The target is a putative quinol monooxygenase from Actinomycetes.

Target sequence: MSLLQCRSVVAVKAGQWEAAKEVASEQVRDANQRPGTLVYEIYVDEPAHRLVQMAVYRDAEGWLSHSRSNPHAARYMTMVDLVSLEVHGDATPELKEILAGFGAAVILPSVSVTD

Starting nanobody, numbered sequentially rather than by an antibody scheme: QVQLQESGGGLVQAGGSLRLSCAASGITVSNKALAWYRQTPGKQRERIAIITSDGSIKYVDSVKGRFTISRDDAKNTMYLQMNSLIPEDTAVYYCNLGILVGLDILPFWGRGTQVTVSS

The predicted pose of the binder on its target:
Amino acid sequence: MSLLQCRSVVAVKAGQWEAAKEVASEQVRDANQRPGTLVYEIYVDEPAHRLVQMAVYRDAEGWLSHSRSNPHAARYMTMVDLVSLEVHGDATPELKEILAGFGAAVILPSVSVTD
Amino acid sequence: QVQLQESGGGLVQAGGSLRLSCAASGITVSNKALAWYRQTPGKQRERIAIITSDGSIKYVDSVKGRFTISRDDAKNTMYLQMNSLIPEDTAVYYCNLGILVGLDILPFWGRGTQVTVSS
Repeated sequence: MSLLQCRSVVAVKAGQWEAAKEVASEQVRDANQRPGTLVYEIYVDEPAHRLVQMAVYRDAEGWLSHSRSNPHAARYMTMVDLVSLEVHGDATPELKEILAGFGAAVILPSVSVTD
Repeated sequence: QVQLQESGGGLVQAGGSLRLSCAASGITVSNKALAWYRQTPGKQRERIAIITSDGSIKYVDSVKGRFTISRDDAKNTMYLQMNSLIPEDTAVYYCNLGILVGLDILPFWGRGTQVTVSS
């Protein structure tokens, strides 16, 4: 079972740049408290007014648990628009079905390792 | 504030039909996947139908051929037409919408509507 490595890019809505960066900082601080979230970082593309989220989850349940536990997500939703999402690793059938509905997601499986 | 509200449930005789509606407010449903779930007491919620933004539809085997999911994006509403109902269809039916925010998959649920099928 492989880790899930995820990268998303969001565009910040006009007038919301500084507030969105503050919410992003709160999300990073809180993410370190979640056992299924192994890495959670947000990077700033100042010229483009975009924020890049990068995370590593233990597995698909770790990602879903992170989402359920993030108290900042509803506020962030009002400030940003998703530009892209890439997911690397072996997602469960359930997670693949959820992500397929968004249209922006790219899901890339791990290379096969045969012993 | 995102809200989903189901309607159209009730008591119906076996072999009958019901049409459930799910009205969304606070978000547009276009370009999003929409689903119907149901739950009987003591069991986990089961997704029974999903319609993706591109119009692809999937059903669980127990409802195929009897239930039809549809969407009306102009009215911001999803529907479930339920025909040939059997007592095993008795459950609370929930509509569901997911939103991808950054890396968060945020589920939104309606309050549910009771469907009771009498023999």

Every structure and outcome here comes from computation, and none from laboratory measurement.

With K32H in CDR1 and V101Y in CDR3, the first candidate likely ranks below the starting template as a binder. In the template, Lys32 only grazes target Gly101, while Val101 rests against the target's helical Tyr76 and Met77. The candidate has no reliably modelled binding position. Tyrosine may be too large for the valine's place, but the two substitutions cannot be judged separately.

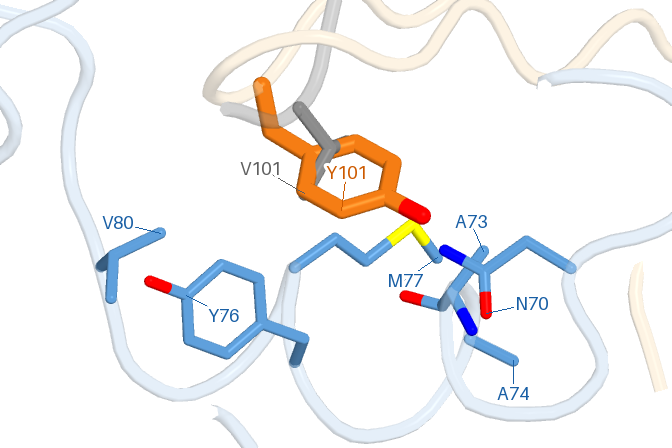
V101Y, with the old side chain in gray, the new one in orange, and target residues including Tyr76 and Met77 in blue. Only one of the repeated predictions is pictured each time, with dashes for its possible hydrogen bonds; a bond that most other predictions lack is treated as absent in the text.

A33F, in CDR1, leaves the nanobody an about equally good binder in the prediction. Ala33 lies against target Gly101, whereas phenylalanine reaches the neighboring Phe102, and binder Ser53 gains hydrogen bonds to the backbone of that target loop. The ring is accommodated without evident benefit, so the template keeps alanine.

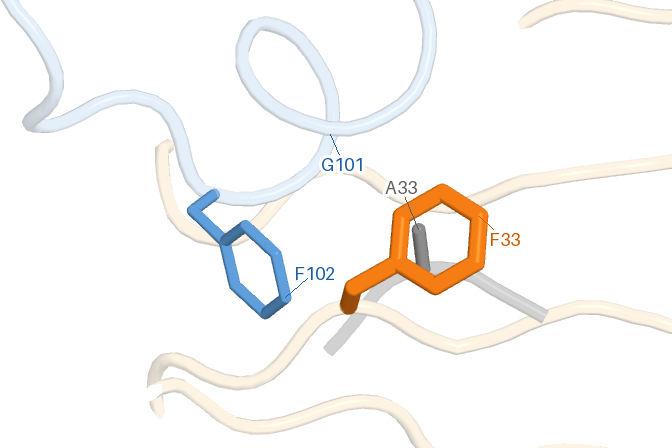
A33F beside target Gly101 and Phe102.

For I105N, in CDR3, the prediction is that binding deteriorates. Ile105 lays its hydrocarbon side chain against target Ile98 and Phe102, while its backbone hydrogen-bonds to Ser67. With asparagine, no dependable complex emerges. An amide is probably costly to bury among nonpolar groups that cannot replace its hydrogen bonds to water.

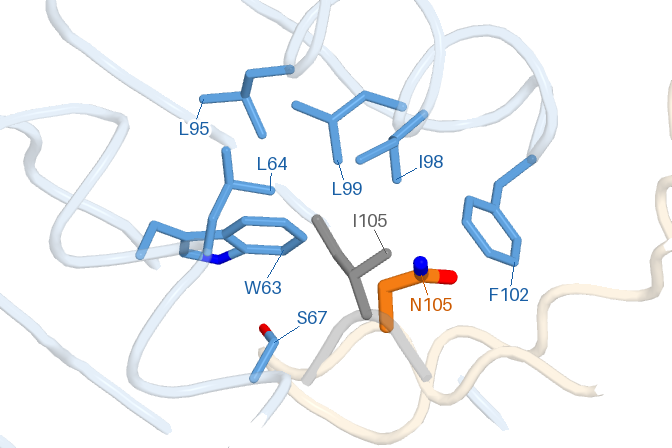
I105N among target Trp63, Leu64, Ser67, Ile98 and Phe102.

Where L100S is made in CDR3, the binder's computed affinity slips. Leu100 occupies a hydrophobic patch formed by target Leu82, Leu85 and Phe102, and the serine candidate cannot be placed on the target with confidence. Small and polar, serine presumably leaves that patch poorly covered.

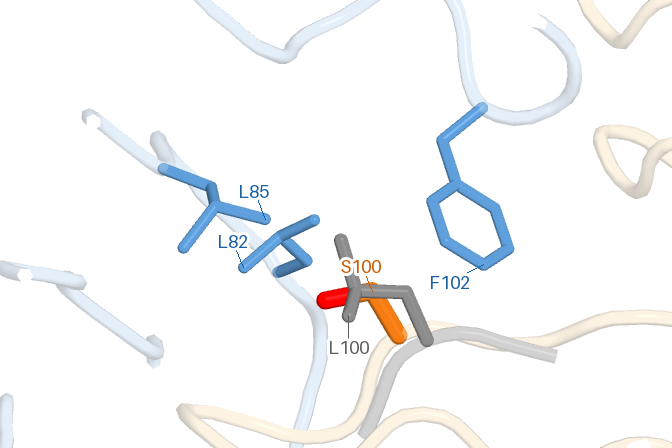
L100S facing target Leu82, Leu85 and Phe102.

The L100I candidate's predicted grip on the target is tighter than before. Isoleucine meets the same Leu82, Leu85 and Phe102, so the contacts alone do not explain the gain. It preserves the nonpolar bulk that serine lacks, and its branch near the backbone may fit the patch better or steady the loop. This candidate becomes the template.

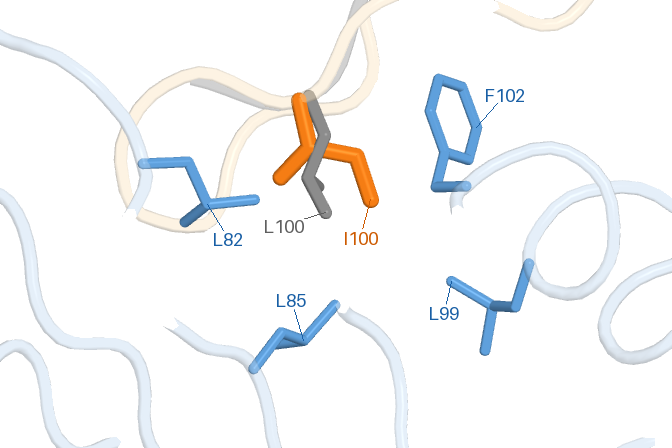
L100I with target Leu82, Leu85, Leu99 and Phe102.

After K58N, in CDR2, the modelled interface is plausibly less stable. Lys58 forms a salt bridge with target Glu97, while the shorter, uncharged asparagine makes no lasting contact with the target. Loss of the charge pair is the likely cost, and lysine stays.

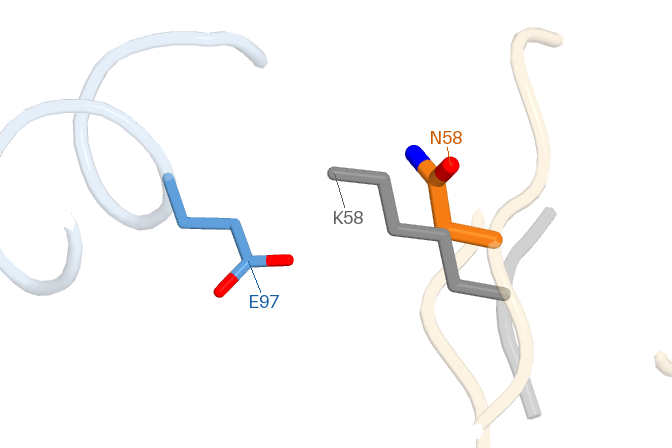
K58N near target Glu97.

With L103V in CDR3, the candidate likely ranks below the template. Leu103 lies across target strand residues Cys6, Ser8, Gln53 and Ala55, with a backbone hydrogen bond to Trp63. Valine retains that bond, still touches Cys6 and Gln53, and picks up Tyr40, but it loses Ser8 and Ala55. Being one carbon shorter, it seems to fill the site less completely.

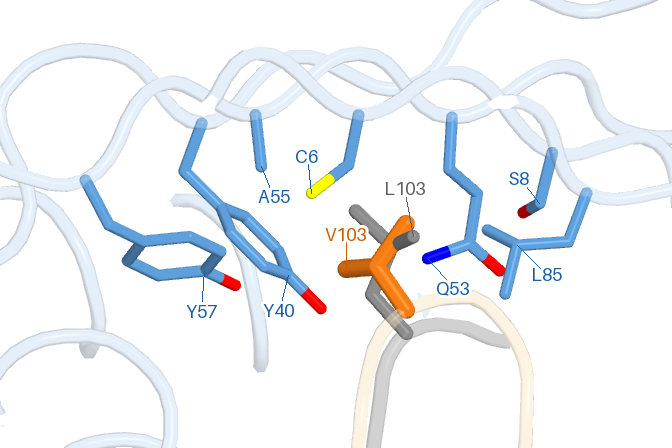
L103V among target Cys6, Ser8, Tyr40, Gln53 and Ala55.

Together, D104Y and F108V in CDR3 leave a binder predicted to be about as good as the template. Asp104 sits against target Ser67, Asn70 and Ala73 and hydrogen-bonds to Asn70. Tyrosine keeps these neighbors, extends to His66 and Gln27, and hydrogen-bonds to Gln27 instead. Meanwhile, valine gives up the contact that Phe108 makes with target Met77. A gain may offset a loss, or both substitutions may be neutral. Neither is carried forward.

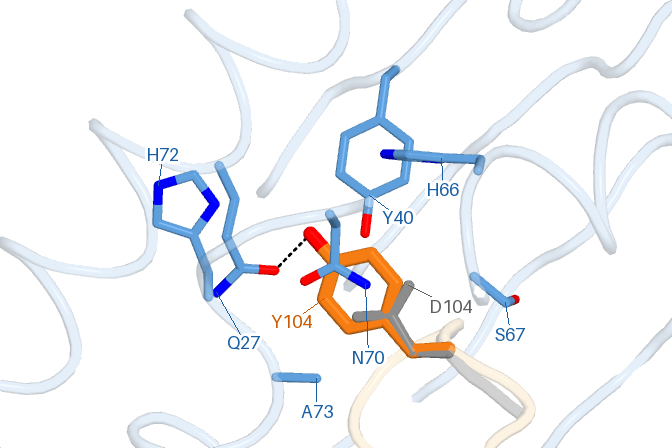
D104Y with target Gln27, His66, Ser67, Asn70 and Ala73.

For S53K, in CDR2, computed binding holds roughly steady. Ser53 has a backbone-to-backbone hydrogen bond with target Gly101 and further bonds to the backbone of Gly101 and Gly103. Lysine keeps the first, loses the others and leans on target Phe102. Nonpolar contact from its long chain may compensate for the missing bonds. The template retains serine.

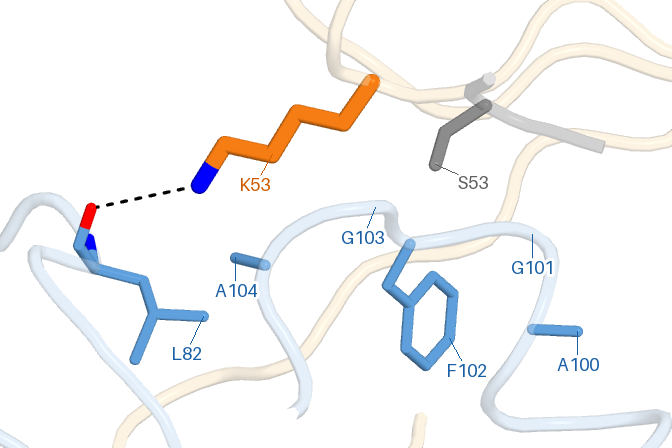
S53K alongside target Gly101, Phe102 and Gly103.

Where K32Q and K58L are combined, predicted affinity falls. Gln32 settles against target Phe102, replacing the lysine's faint contact with Gly101. Leu58 still touches target Glu97 but cannot form a salt bridge. The result agrees with K58N in suggesting that the positive charge matters, although a contribution from K32Q cannot be excluded.

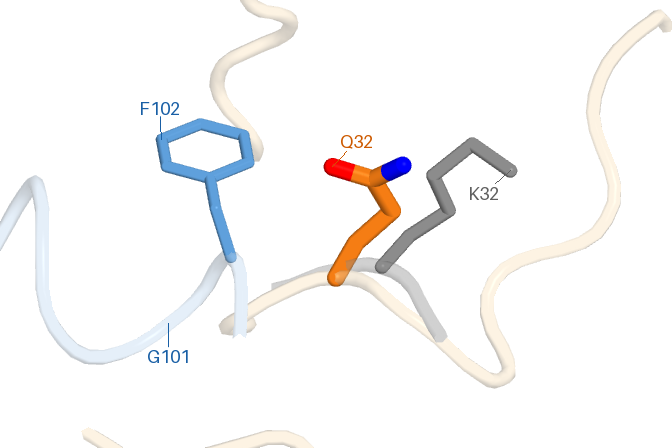
K32Q near target Gly101 and Phe102.

The D104G candidate's modelled grip is far looser than the template's. Glycine removes the side chain that meets target Ser67, Asn70 and Ala73, and no trustworthy binding arrangement is found. Since tyrosine is tolerated here, at least alongside F108V, the missing charge is an unlikely explanation on its own. Lost surface contact or a more flexible CDR3 fits both results better.

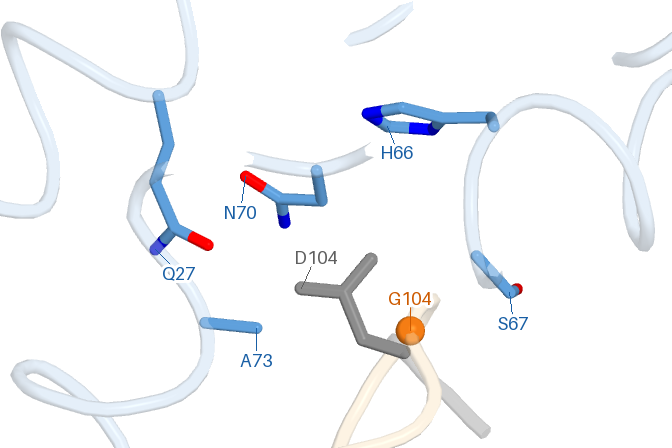
D104G beside target Ser67, Asn70 and Ala73.

After I100L and L106G, both in CDR3, the computed interface is plausibly much less stable. In the template, Ile100 covers target Leu82, Leu85 and Phe102, and Leu106 touches Ala73. The candidate's position on the target is uncertain. Restoring Leu100 undoes an earlier gain, but the starting nanobody forms a defined complex with that residue. Suspicion therefore also falls on Gly106, which may loosen the loop, although it is not tested alone.

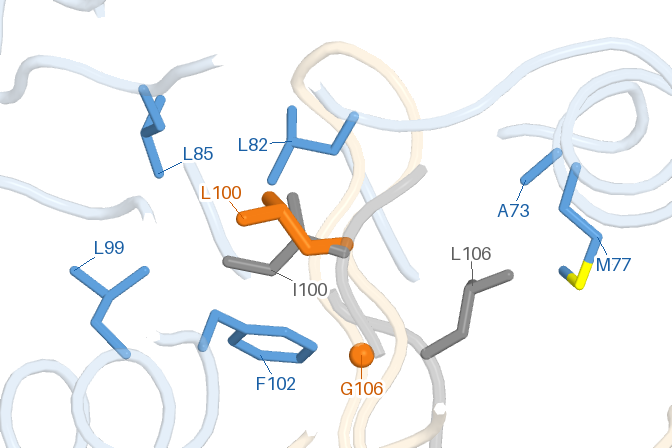
I100L and L106G with target Ala73, Met77, Leu82, Leu85 and Phe102.

With I99A and L103Y in CDR3, the candidate likely ranks far below the template. Ile99 normally contacts target Met77, and Leu103 fits against the strands around Cys6 and Ala55. No convincing complex is obtained for the pair. Alanine removes hydrophobic surface and tyrosine may overfill the leucine's site, so either or both could be responsible.

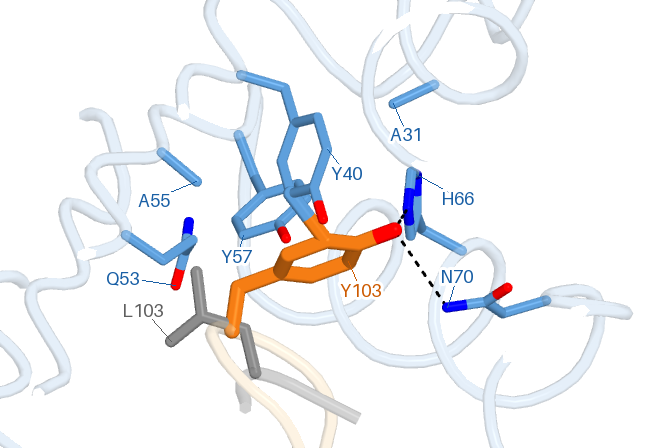
L103Y among target Tyr40, Gln53, Ala55 and Tyr57.

G102D, in CDR3, leaves the nanobody a much weaker binder by prediction. The backbone of binder Gly102 hydrogen-bonds to target Ser8, and with aspartate the binding mode is unresolved. Glycine probably permits a close approach or a loop conformation that a side chain would obstruct. Burying a negative charge could add to the penalty.

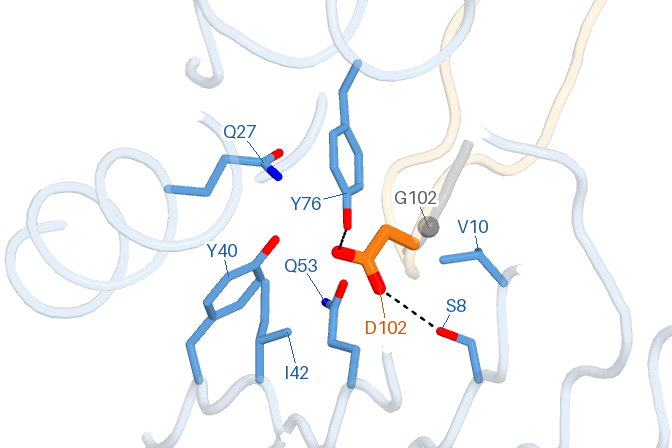
G102D near target Ser8, Val10, Tyr40 and Gln53.

For G98L, at the base of CDR3, modelled binding changes little. Gly98 only brushes target Phe102, while leucine makes fuller contact with the ring. This glycine can apparently give way to a bulky residue, but the added contact brings no clear advantage and the substitution is not adopted.

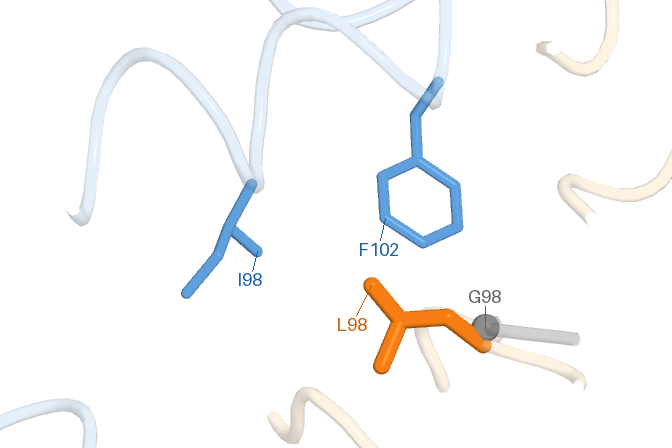
G98L beside target Ile98 and Phe102.

Where S53T in CDR2 joins L106I in CDR3, predicted affinity climbs sharply. Thr53 keeps the backbone pairing with target Gly101 and the hydrogen bond to the Gly103 backbone. It drops serine's additional bond to Gly101 but gains contact with Phe102. Ile106 has only a marginal contact with target Ala73, which binder Asp104 also ceases to touch. Threonine offers both a hydroxyl for the target's backbone and a methyl for its ring, and either new residue could stiffen its loop. The gain cannot be assigned to one of them, and both enter the template.

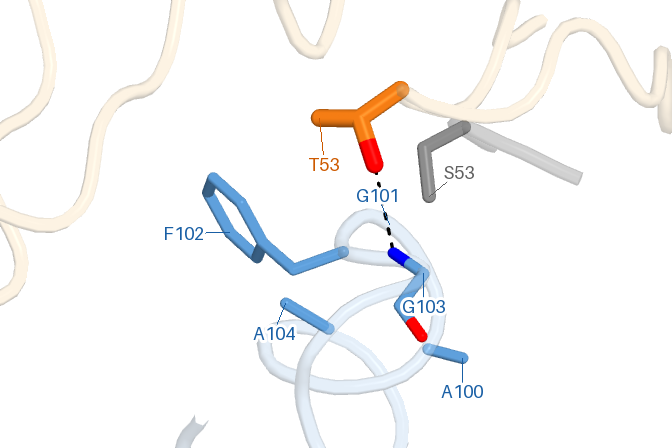
S53T along target Gly101, Phe102 and Gly103.

With T52V in CDR2, the modelled grip tightens. Thr52 contacts target Gly101, and valine touches both Gly101 and Phe102. The two side chains have nearly the same shape, so exchanging a hydroxyl for a methyl probably gives a better match to this nonpolar surface. Val52 is carried forward.

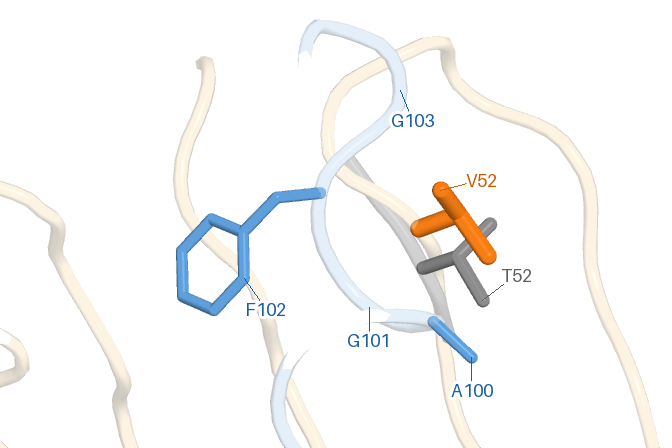
T52V against target Gly101 and Phe102.

After I105L, the predicted interface is plausibly far less stable. In the current template, Ile105 rests against target Trp63 and Leu64. Leucine keeps Trp63 and the backbone hydrogen bond to Ser67, but exchanges Leu64 for Ile98 and Leu99. These contacts do not readily explain so large a loss. Taken with I105N, the result suggests that the site depends on isoleucine's shape as well as its hydrophobicity.

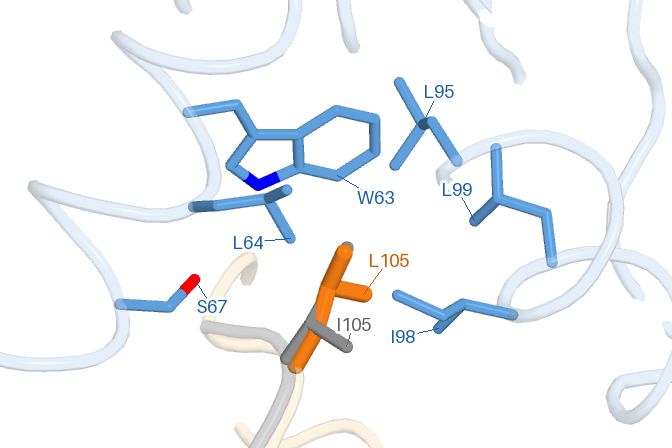
I105L among target Trp63, Leu64, Ser67, Ile98 and Leu99.

With T53N, the candidate likely ranks far below the template as a binder. Asparagine reproduces threonine's hydrogen bonds to target Gly101 and Gly103 and its contact with Phe102, although neighboring binder Asp54 loses touch with Gly103. That small difference hardly accounts for the size of the drop. Threonine's compact, branched side chain may hold CDR2 in a more favorable arrangement, and it is retained.

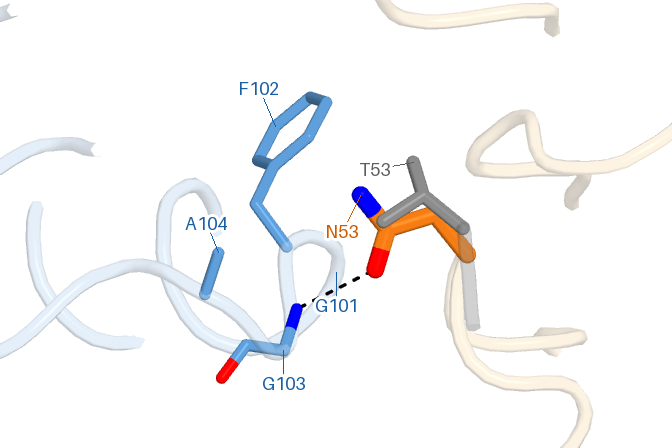
T53N along target Gly101, Phe102, Gly103 and Ala104.

The best design overall carries T52V, S53T, L100I and L106I. Its complex is modelled with confidence, and it is predicted to bind far better than the starting nanobody.

Final sequence: QVQLQESGGGLVQAGGSLRLSCAASGITVSNKALAWYRQTPGKQRERIAIIVTDGSIKYVDSVKGRFTISRDDAKNTMYLQMNSLIPEDTAVYYCNLGIIVGLDIIPFWGRGTQVTVSS

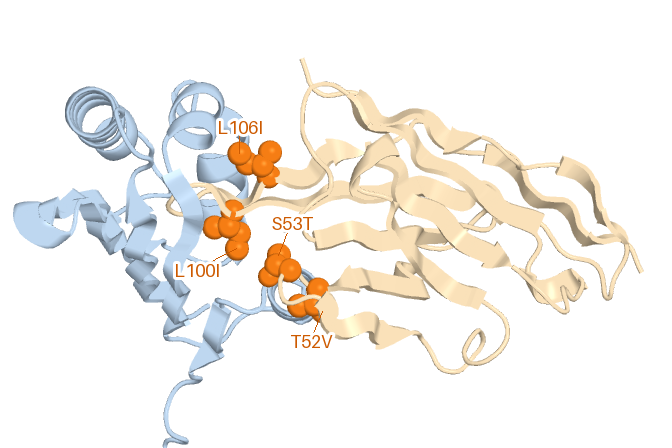
The whole final complex, with the target in pale blue, the binder in pale orange and the side chains that differ from the start as orange spheres.

The predictions favor a binder whose CDR3 presents closely fitted aliphatic side chains. Ile100 covers target Leu82, Leu85 and Phe102, Leu103 lies on the strands around Cys6 and Ala55, and Ile105 meets Trp63 and Leu64. Binder Ile99 and Val101 add contact with the helix bearing Met77, though their individual importance is untested. Position 102 is best left as glycine, bonded through its backbone to target Ser8, and position 104 appears to need a side chain that reaches Ser67 and Asn70.

In CDR2, the predictions favor nonpolar Val52 and hydrogen-bonding Thr53 against the target loop from Gly101 to Gly103, with Thr53 introduced alongside Ile106 in CDR3. Lysine is preferred at 58, probably for its charge near target Glu97, although that salt bridge is absent from the final model, where framework Arg47 contacts Glu97.

The substitutions to avoid, on these predictions, are small or polar residues at binder positions 100 and 105, valine at 103, aspartate at 102, asparagine at 53, and glycine at 104 and probably 106. Extra bulk at 33 or 98 earns little. Even an exchange between leucine and isoleucine can matter, with isoleucine favored at both 100 and 105.